Scientist: The target is the DUF309 domain-containing protein from Sulfurospirillum.
Target sequence: MKKNIEEFSTLLVKDEFVEAHEVLEDLWREWKNTPIKRDESFILKGLINGATALALDKLKREEASKQVWATFLKYEPLIETITSQYTPLYKKAQKLLHVKVANTKIKS
Starting binder, 82 residues: MSEEEREAALEVRRMLEEPNPARRDELALLALRLKNMYLERRGEEAEPLIRVLESEDEPAEKRIAENPELGIEFVDRVLASN

The two are predicted to dock like this:
């Protein structure tokens, strides 16, 4: 679990956005079906969508990318409102997503 | 259903009708987008359809991209829903 979230950020640094979204998808699917993890799973859903938006931008799918980025923004506040042992990892990933998006057409 | 969701569904459907291995990752990402839209609109009512598509090792959008007939069935169910 911790390894998947750490690997997500590693893949973001490498601009491997398809792989980044995949590494969290299995974890998200498990957590959304686990009652005590379900609320926290929405943080993962947000991060997955952030990486997906960056992947779509790289593929020149600008409208789809902007729509998916909006989904990340919708769930992003949960990083601050949900208490988790993984909060430092979520904040690292959040910061990386914003660094990466600054160099894309999503912000135009 | 919004026009954006309908257009997203039709685009995924068109890509499934002309499978292209070089665009499979793109198709999976667009299917994820469509899944997001469908989940947002239907909430818990969307879960049974998505769960049928999931496997132990793969999320629904990857299975859609890899299995055109299954994917078209999903898209047509999305298009038929209110």
């Amino acid at each position: 679990m911790k390894k998947n979230i750490e690997e997500f950020s590693t893949l973001l640094v490498k601009d491997e956005f398809v792989e980044a979204h995949e590494v969290l998808e299995d974890l998200w699917r498990e957590w959304k079906n686990t009652p005590i993890k379900r609320d926290e799973s929405f943080i993962l859903k947000g991060l997955i969508n952030g990486a997906t938006a960056l992947a779509l931008d790289k593929l020149k799918r600008e409208e789809a990318s902007k729509q998916v980025w909006a989904t990340f923004l919708k769930y992003e506040p949960l990083i601050e409102t949900i208490t988790s042992q993984y909060t430092p990892l979520y904040k690292k990933a959040q910061k990386l997503l914003h660094v990466k998006v600054a160099n894309t057409k999503i912000k135009s | 259903m919004s026009e954006e969701e309908r257009e997203a569904a039709l685009e995924v459907r068109r890509m499934l009708e002309e499978p292209n291995p070089a665009r499979r990752d793109e198709l999976a990402l667009l299917a994820l987008r469509l899944k997001n839209m469908y989940l947002e609109r239907r909430g818990e009512e969307a879960e049974p359809l998505i769960r049928v598509l999931e496997s132990e090792d793969e999320p629904a959008e990857k299975r859609i991209a890899e299995n055109p007939e299954l994917g078209i069935e999903f898209v047509d169910r999305v298009l038929a829903s209110n």
Structures and binding effects alike are computed here, not measured. Take E61N first. Glu61 is in the binder's helix 4, close to the target's Glu25, so two negative charges sit near each other. Up, down or flat: how does this mutant affect binding?

Colleague: Up, by prediction. Asn61 makes a hydrogen bond to the target's Glu25. The likely reason is that a neutral polar side chain suits an acidic neighbor better than another acid does. Asn61 joins the reference.

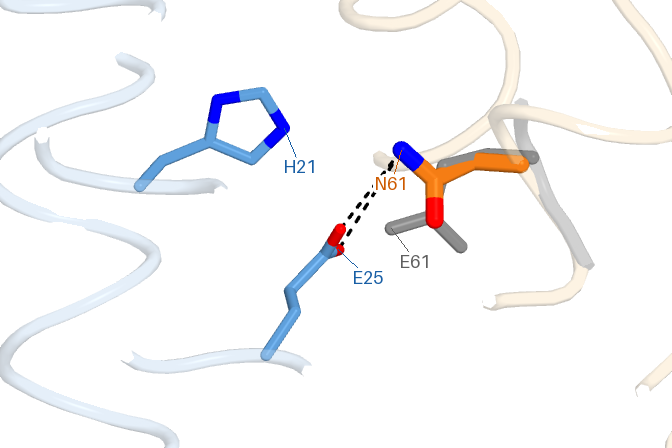
E61N, with the old side chain in gray, the new one in orange, and the target's His21 and Glu25 in blue. Only one of the repeated predictions is pictured each time, with dashes for its possible hydrogen bonds; only those that persist from model to model count as bonds in the text.

Scientist: Next, R33H, in helix 2. Arg33 packs against the target's Ala64, Gln67 and Val68 and hydrogen-bonds to Gln67. Does the mutant gain or lose affinity against the reference?

Colleague: It is predicted to lose affinity. Yet His33 keeps all those contacts, and the binder's Glu4 even comes to rest on Gln67. The contacts don't explain the drop. Arg33 stays.

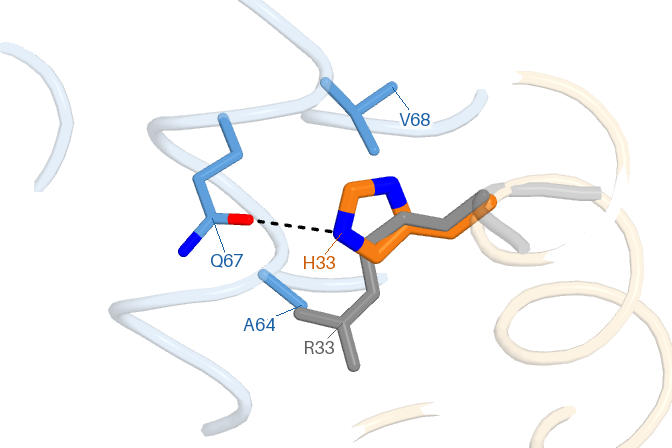
R33H, shown with the target's Ala64, Gln67 and Val68.

Scientist: L27I, also in helix 2. Leu27 has no steady contact with the target. Would this mutant bind more weakly than the reference, or more strongly?

Colleague: Probably neither; the prediction is roughly equal. Ile27 touches nothing on the target either, though the binder's Leu30 loses its packing on the target's Arg61. Swapping one greasy residue for another of the same size, away from the target, plausibly changes little. The reference stands.

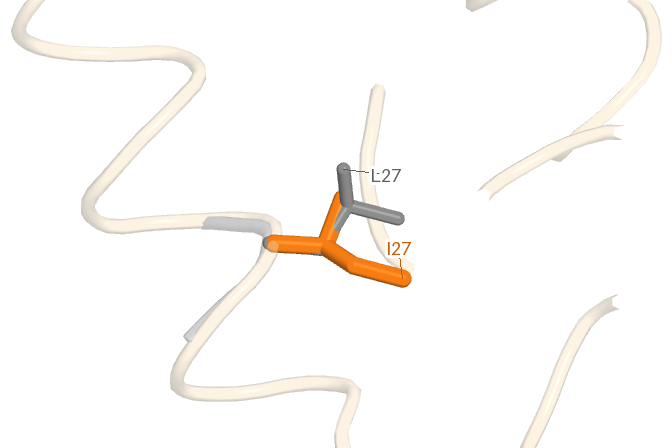
L27I, where no target residue is close enough to be drawn.

Scientist: S55A, in helix 3. Ser55 hydrogen-bonds to the target's Arg29 through its backbone, not its side chain. Up, down or flat?

Colleague: Flat, as modelled. Ala55 has no steady contact, so that backbone bond is gone, apparently at little cost. It probably contributes little. Ser55 is kept.

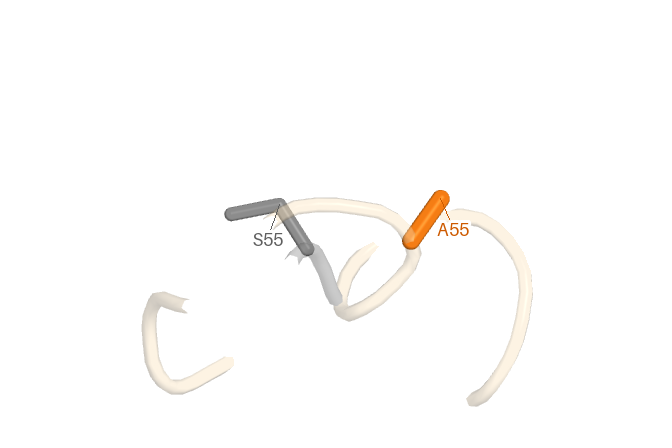
S55A, where no target residue is close enough to be drawn.

Scientist: E47R, in helix 3, reverses a charge. Glu47 forms a salt bridge with the target's Lys32. Is affinity gained or lost?

Colleague: Neither; predicted affinity is conserved. That is surprising, because Arg47 ends up near the target's Arg38, like charge facing like, and the binder's Glu54 stops packing on the target's Arg29. The contacts suggest a loss that the prediction doesn't show, so the Lys32 bridge from this position may carry little weight. Glu47 remains.

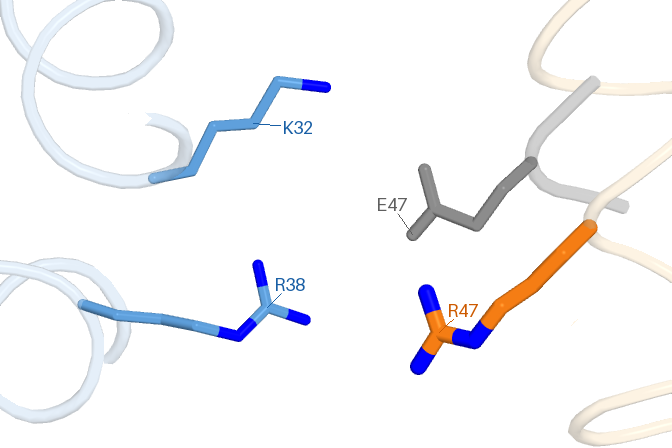
E47R, shown with the target's Lys32 and Arg38.

Scientist: Now a double mutant in helix 2, E26F/L29M. Glu26 packs on the target's Leu59 and Arg61 and forms a salt bridge with Arg61. Leu29 packs on His21, Thr52, Ala55 and Leu56 of the target. Weaker or stronger than the reference?

Colleague: Much weaker, most likely. The model can't place this mutant reliably, so there are no new contacts to read. Phe26 cannot pair with Arg61's charge, which may hurt, but the two edits came together and the blame can't be divided. Both are dropped.

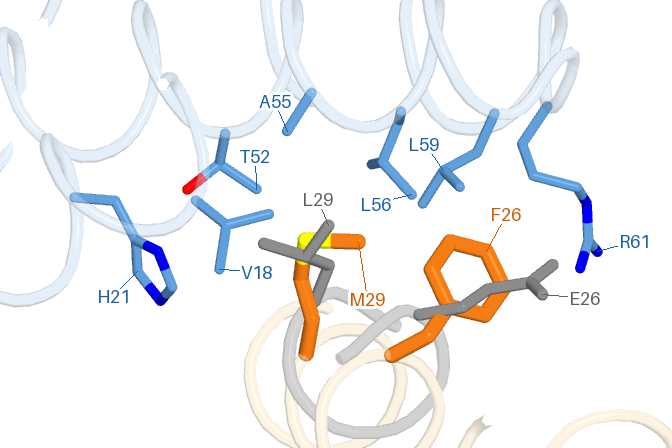
E26F/L29M laid onto the earlier design's pose, with the target's Val18, His21, Thr52, Ala55, Leu56, Leu59 and Arg61.

Scientist: E54Q, in helix 3. Glu54 packs on the target's Arg29 and forms a salt bridge with its Lys32. How does the mutant affect binding?

Colleague: Down, by prediction. Gln54 only grazes the target's Trp28 and Lys32. Glutamine is nearly the same size but uncharged, so the missing negative charge is the likely cause. Glu54 stays.

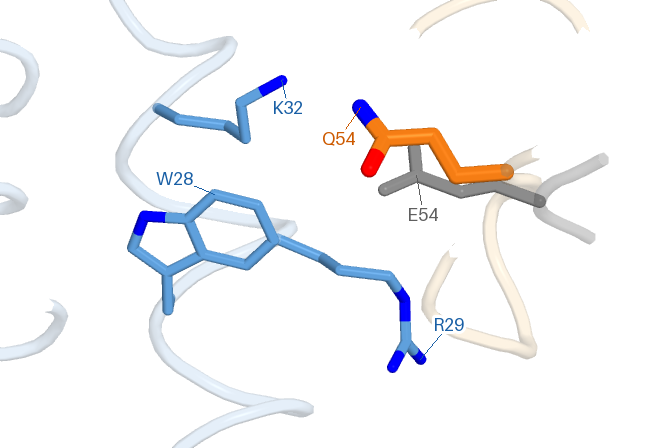
E54Q, shown with the target's Trp28, Arg29 and Lys32.

Scientist: L30I, in helix 2. Leu30 packs on the target's Leu56 and Arg61. Gain or loss?

Colleague: A large predicted loss, with no pose the model trusts. Isoleucine is as greasy as leucine and the same size, so its different, branched shape is the likelier problem. Leu30 is retained.

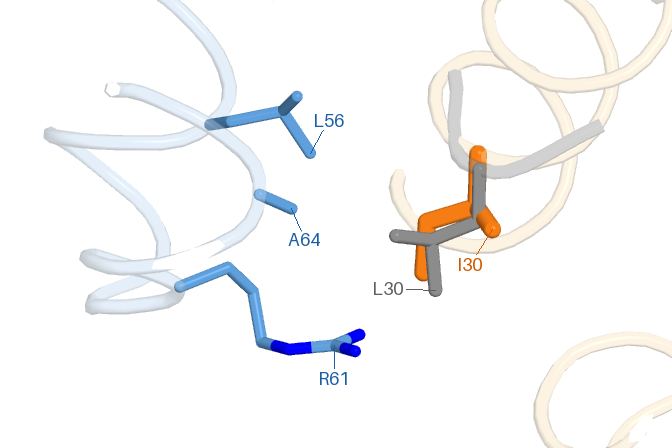
L30I, shown with the target's Leu56, Arg61 and Ala64.

Scientist: Another pair, S55E/N61H. Ser55 still has its backbone bond to the target's Arg29, and Asn61 hydrogen-bonds to Glu25. Does this mutant bind more weakly or more strongly?

Colleague: Much more strongly, according to the predictions. His61 hydrogen-bonds to the target's His21 and packs on Glu25. Glu55 has no steady contact, but nearby the binder's Asp57 gains a salt bridge with Arg29, while Glu56 loses a backbone bond to it. Extra negative charge near Arg29 may help, as may His61's added contact, but nothing here separates the two edits. Both enter the reference.

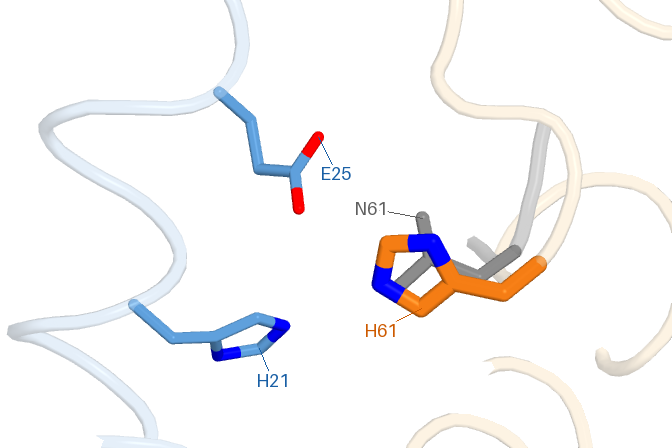
N61H from the S55E/N61H mutant, shown with the target's His21 and Glu25.

Scientist: E40R, in helix 2. Glu40 forms a salt bridge with the target's Lys74. Up, down or flat?

Colleague: Down, and by a wide predicted margin, with no dependable pose. Arginine would put a positive charge where Lys74 already has one, so repulsion is the likely reason. Glu40 stays.

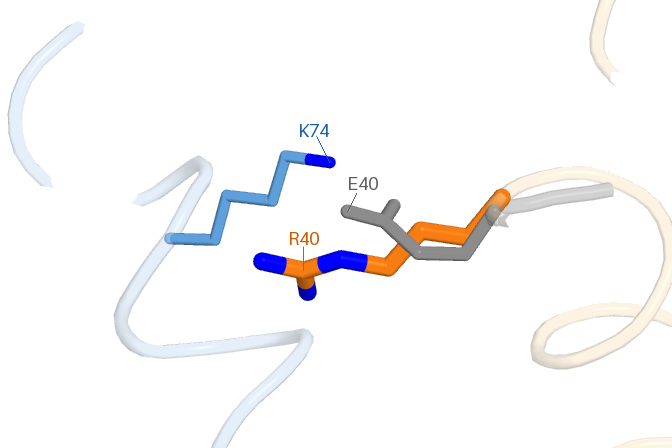
E40R laid onto the earlier design's pose, with the target's Lys74.

Scientist: L29F/H61R. Leu29 packs on the target's His21, Thr52, Ala55 and Leu56; His61 bonds to His21 and packs on Glu25. Does the pair gain or lose affinity?

Colleague: It loses a great deal, by prediction, and the binder shifts on the target. Phe29 leaves His21 but reaches Val18 and Leu59. Arg61 forms salt bridges with the target's Glu19 and Glu22, and other new bridges appear, yet Leu30 and Arg33 lose packing. The added charge pairs evidently don't make up for the disruption. Which edit is responsible stays open, and neither is kept.

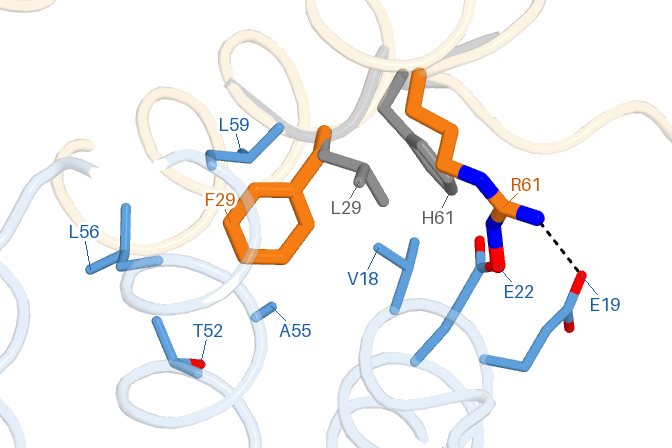
L29F/H61R with the old binder laid onto the new pose, and the target's Val18, Glu19, Glu22, Thr52, Ala55, Leu56 and Leu59.

Scientist: D25H, in helix 2. Asp25 packs on the target's Val18 but sits near Glu22, another acid. Weaker or stronger?

Colleague: Weaker, most likely. His25 still packs on Val18 and the like-charge clash is gone, so the contacts would not have foretold a loss. They leave it unexplained. Asp25 stays.

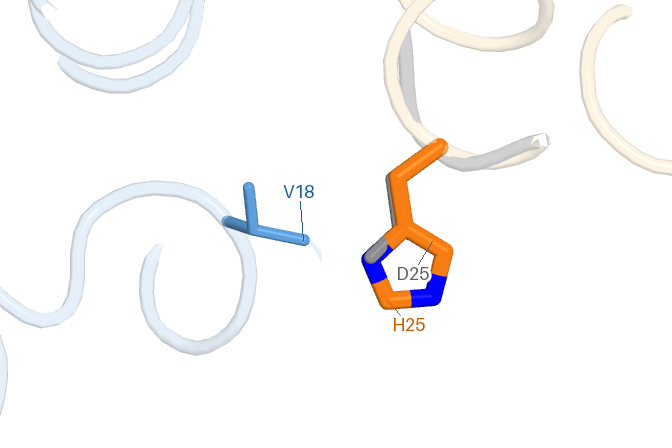
D25H, shown with the target's Val18.

Scientist: R33H again, now that the reference carries Glu55 and His61. Arg33 has the same packing and the same bond to Gln67. Up, down or flat?

Colleague: Down again, as predicted. This time His33 keeps the packing but loses the hydrogen bond, and Glu54 stops packing on the target's Arg29, though Glu11 now packs on Arg61. The lost bond may contribute, but it can't be the whole story, since the earlier histidine kept it and still fell behind. Arg33 stays.

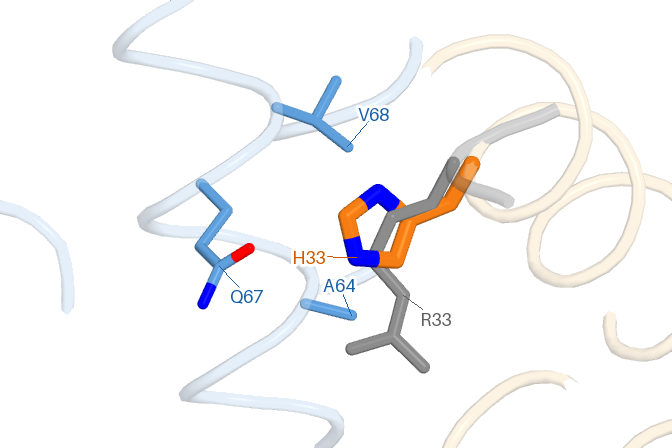
R33H in the newer reference, shown with the target's Ala64, Gln67 and Val68.

Scientist: E26L/E58Q. Glu26 packs on the target's Leu59 and bridges to Arg61, while Glu58, in a loop, only brushes Arg29. Gain or loss?

Colleague: A large loss is predicted, with another shift in pose. Leu26 packs on the target's Val18 and Leu59, Gln58 touches nothing steadily, and Asp57 loses its salt bridge with Arg29. Giving up the charge opposite Arg61 is a plausible cause, but the edits came as a pair. The reference is unchanged.

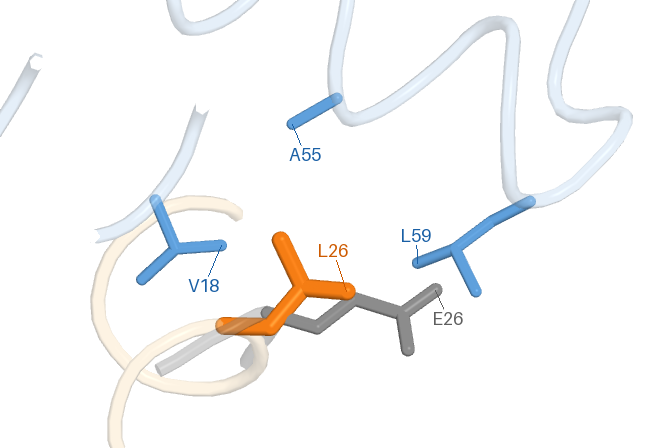
E26L from the E26L/E58Q mutant, with the old binder laid onto the new pose and the target's Val18, Ala55 and Leu59.

Scientist: L29F by itself, then. Leu29 has its usual four partners: His21, Thr52, Ala55 and Leu56. Weaker or stronger?

Colleague: Far weaker, most likely, and without a trustworthy pose. So this edit alone is enough for a large predicted loss. Phenylalanine is bulkier, and probably too big for the space leucine fills. Leu29 stays.

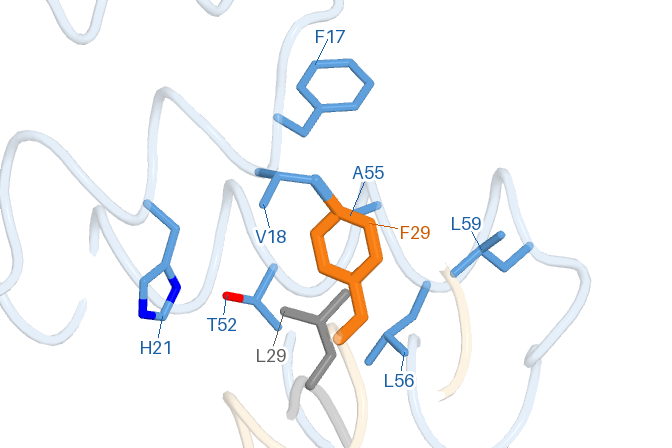
L29F, shown with the target's Phe17, Val18, His21, Thr52, Ala55, Leu56 and Leu59.

Scientist: L16A, in helix 1. Leu16 has no steady contact with the target. How does this mutant affect binding?

Colleague: Down, by a large predicted margin. Ala16 touches nothing on the target either, and Glu54 even gains a salt bridge with Arg29. The interface doesn't explain it. Perhaps Leu16 helps hold the binder's own helices together, and alanine is too small to do so. Leu16 stays.

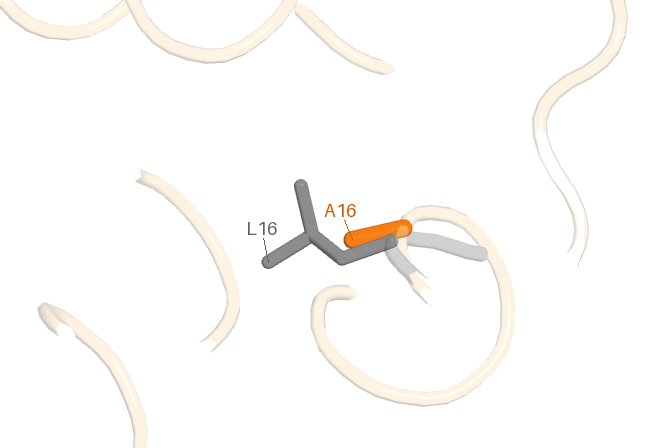
L16A, where no target residue is close enough to be drawn.

Scientist: L39E, in helix 2. Leu39 has no steady contact with the target. Gain or loss?

Colleague: A gain, by prediction. Glu39 forms a salt bridge with the target's Lys45, and the binder's Glu47 picks up one with Arg38. An acid beside a basic patch is the likely benefit. Glu39 joins the reference.

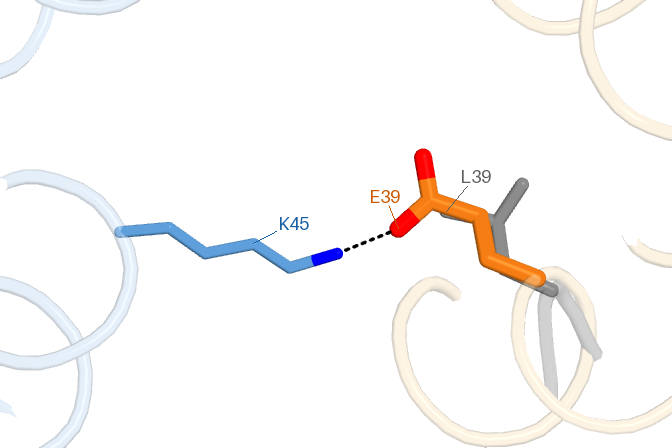
L39E, shown with the target's Lys45.

Scientist: Which design is the overall best?

Colleague: This last one. It carries L39E, S55E and E61H relative to the start, and is predicted to bind far better than the start did.
Final binder: MSEEEREAALEVRRMLEEPNPARRDELALLALRLKNMYEERRGEEAEPLIRVLEEEDEPAHKRIAENPELGIEFVDRVLASN

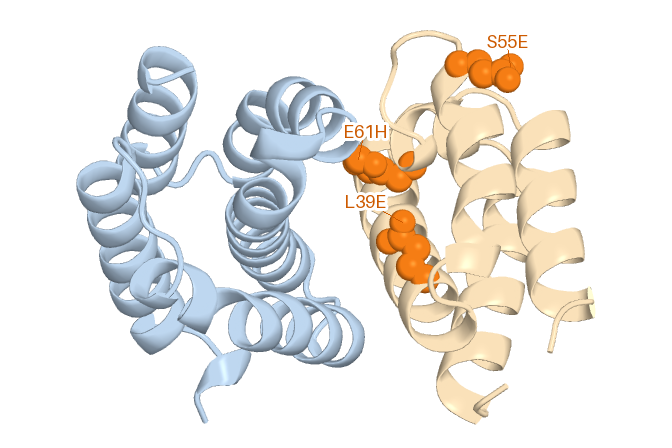
The whole final complex, with the target in pale blue, the binder in pale orange, and the side chains that differ from the start as orange spheres.

Scientist: So what does this target want from a binder?

Colleague: The predictions favor a helix 2 that is greasy in the middle and acidic around it. Keep leucine at 29 and 30, against the target's Leu56 and its neighbors: phenylalanine at 29 and isoleucine at 30 both look very costly. Keep Arg33 by Gln67, where histidine falls short twice.

Around that core, the target's basic residues call for acids: Glu39 for Lys45, Glu40 for Lys74, Glu54 for Lys32. Avoid a positive charge at 40 or a neutral side chain at 54. Glu26, facing Arg61, probably belongs with them, though it was only ever replaced alongside another residue.

Near the target's Glu25, avoid an acid at 61. Asparagine is better, and histidine looks better still, though it arrived with Glu55. Arginine there is unsettled, since it was tried only with the harmful Phe29.

Keep Asp25 and Leu16 too, even though contacts don't explain their value. Positions 27 and 47 tolerated the changes tried, as did 55 when serine became alanine. And don't just count salt bridges: a mutant can gain several and still be predicted to bind far worse if its greasy core is disturbed.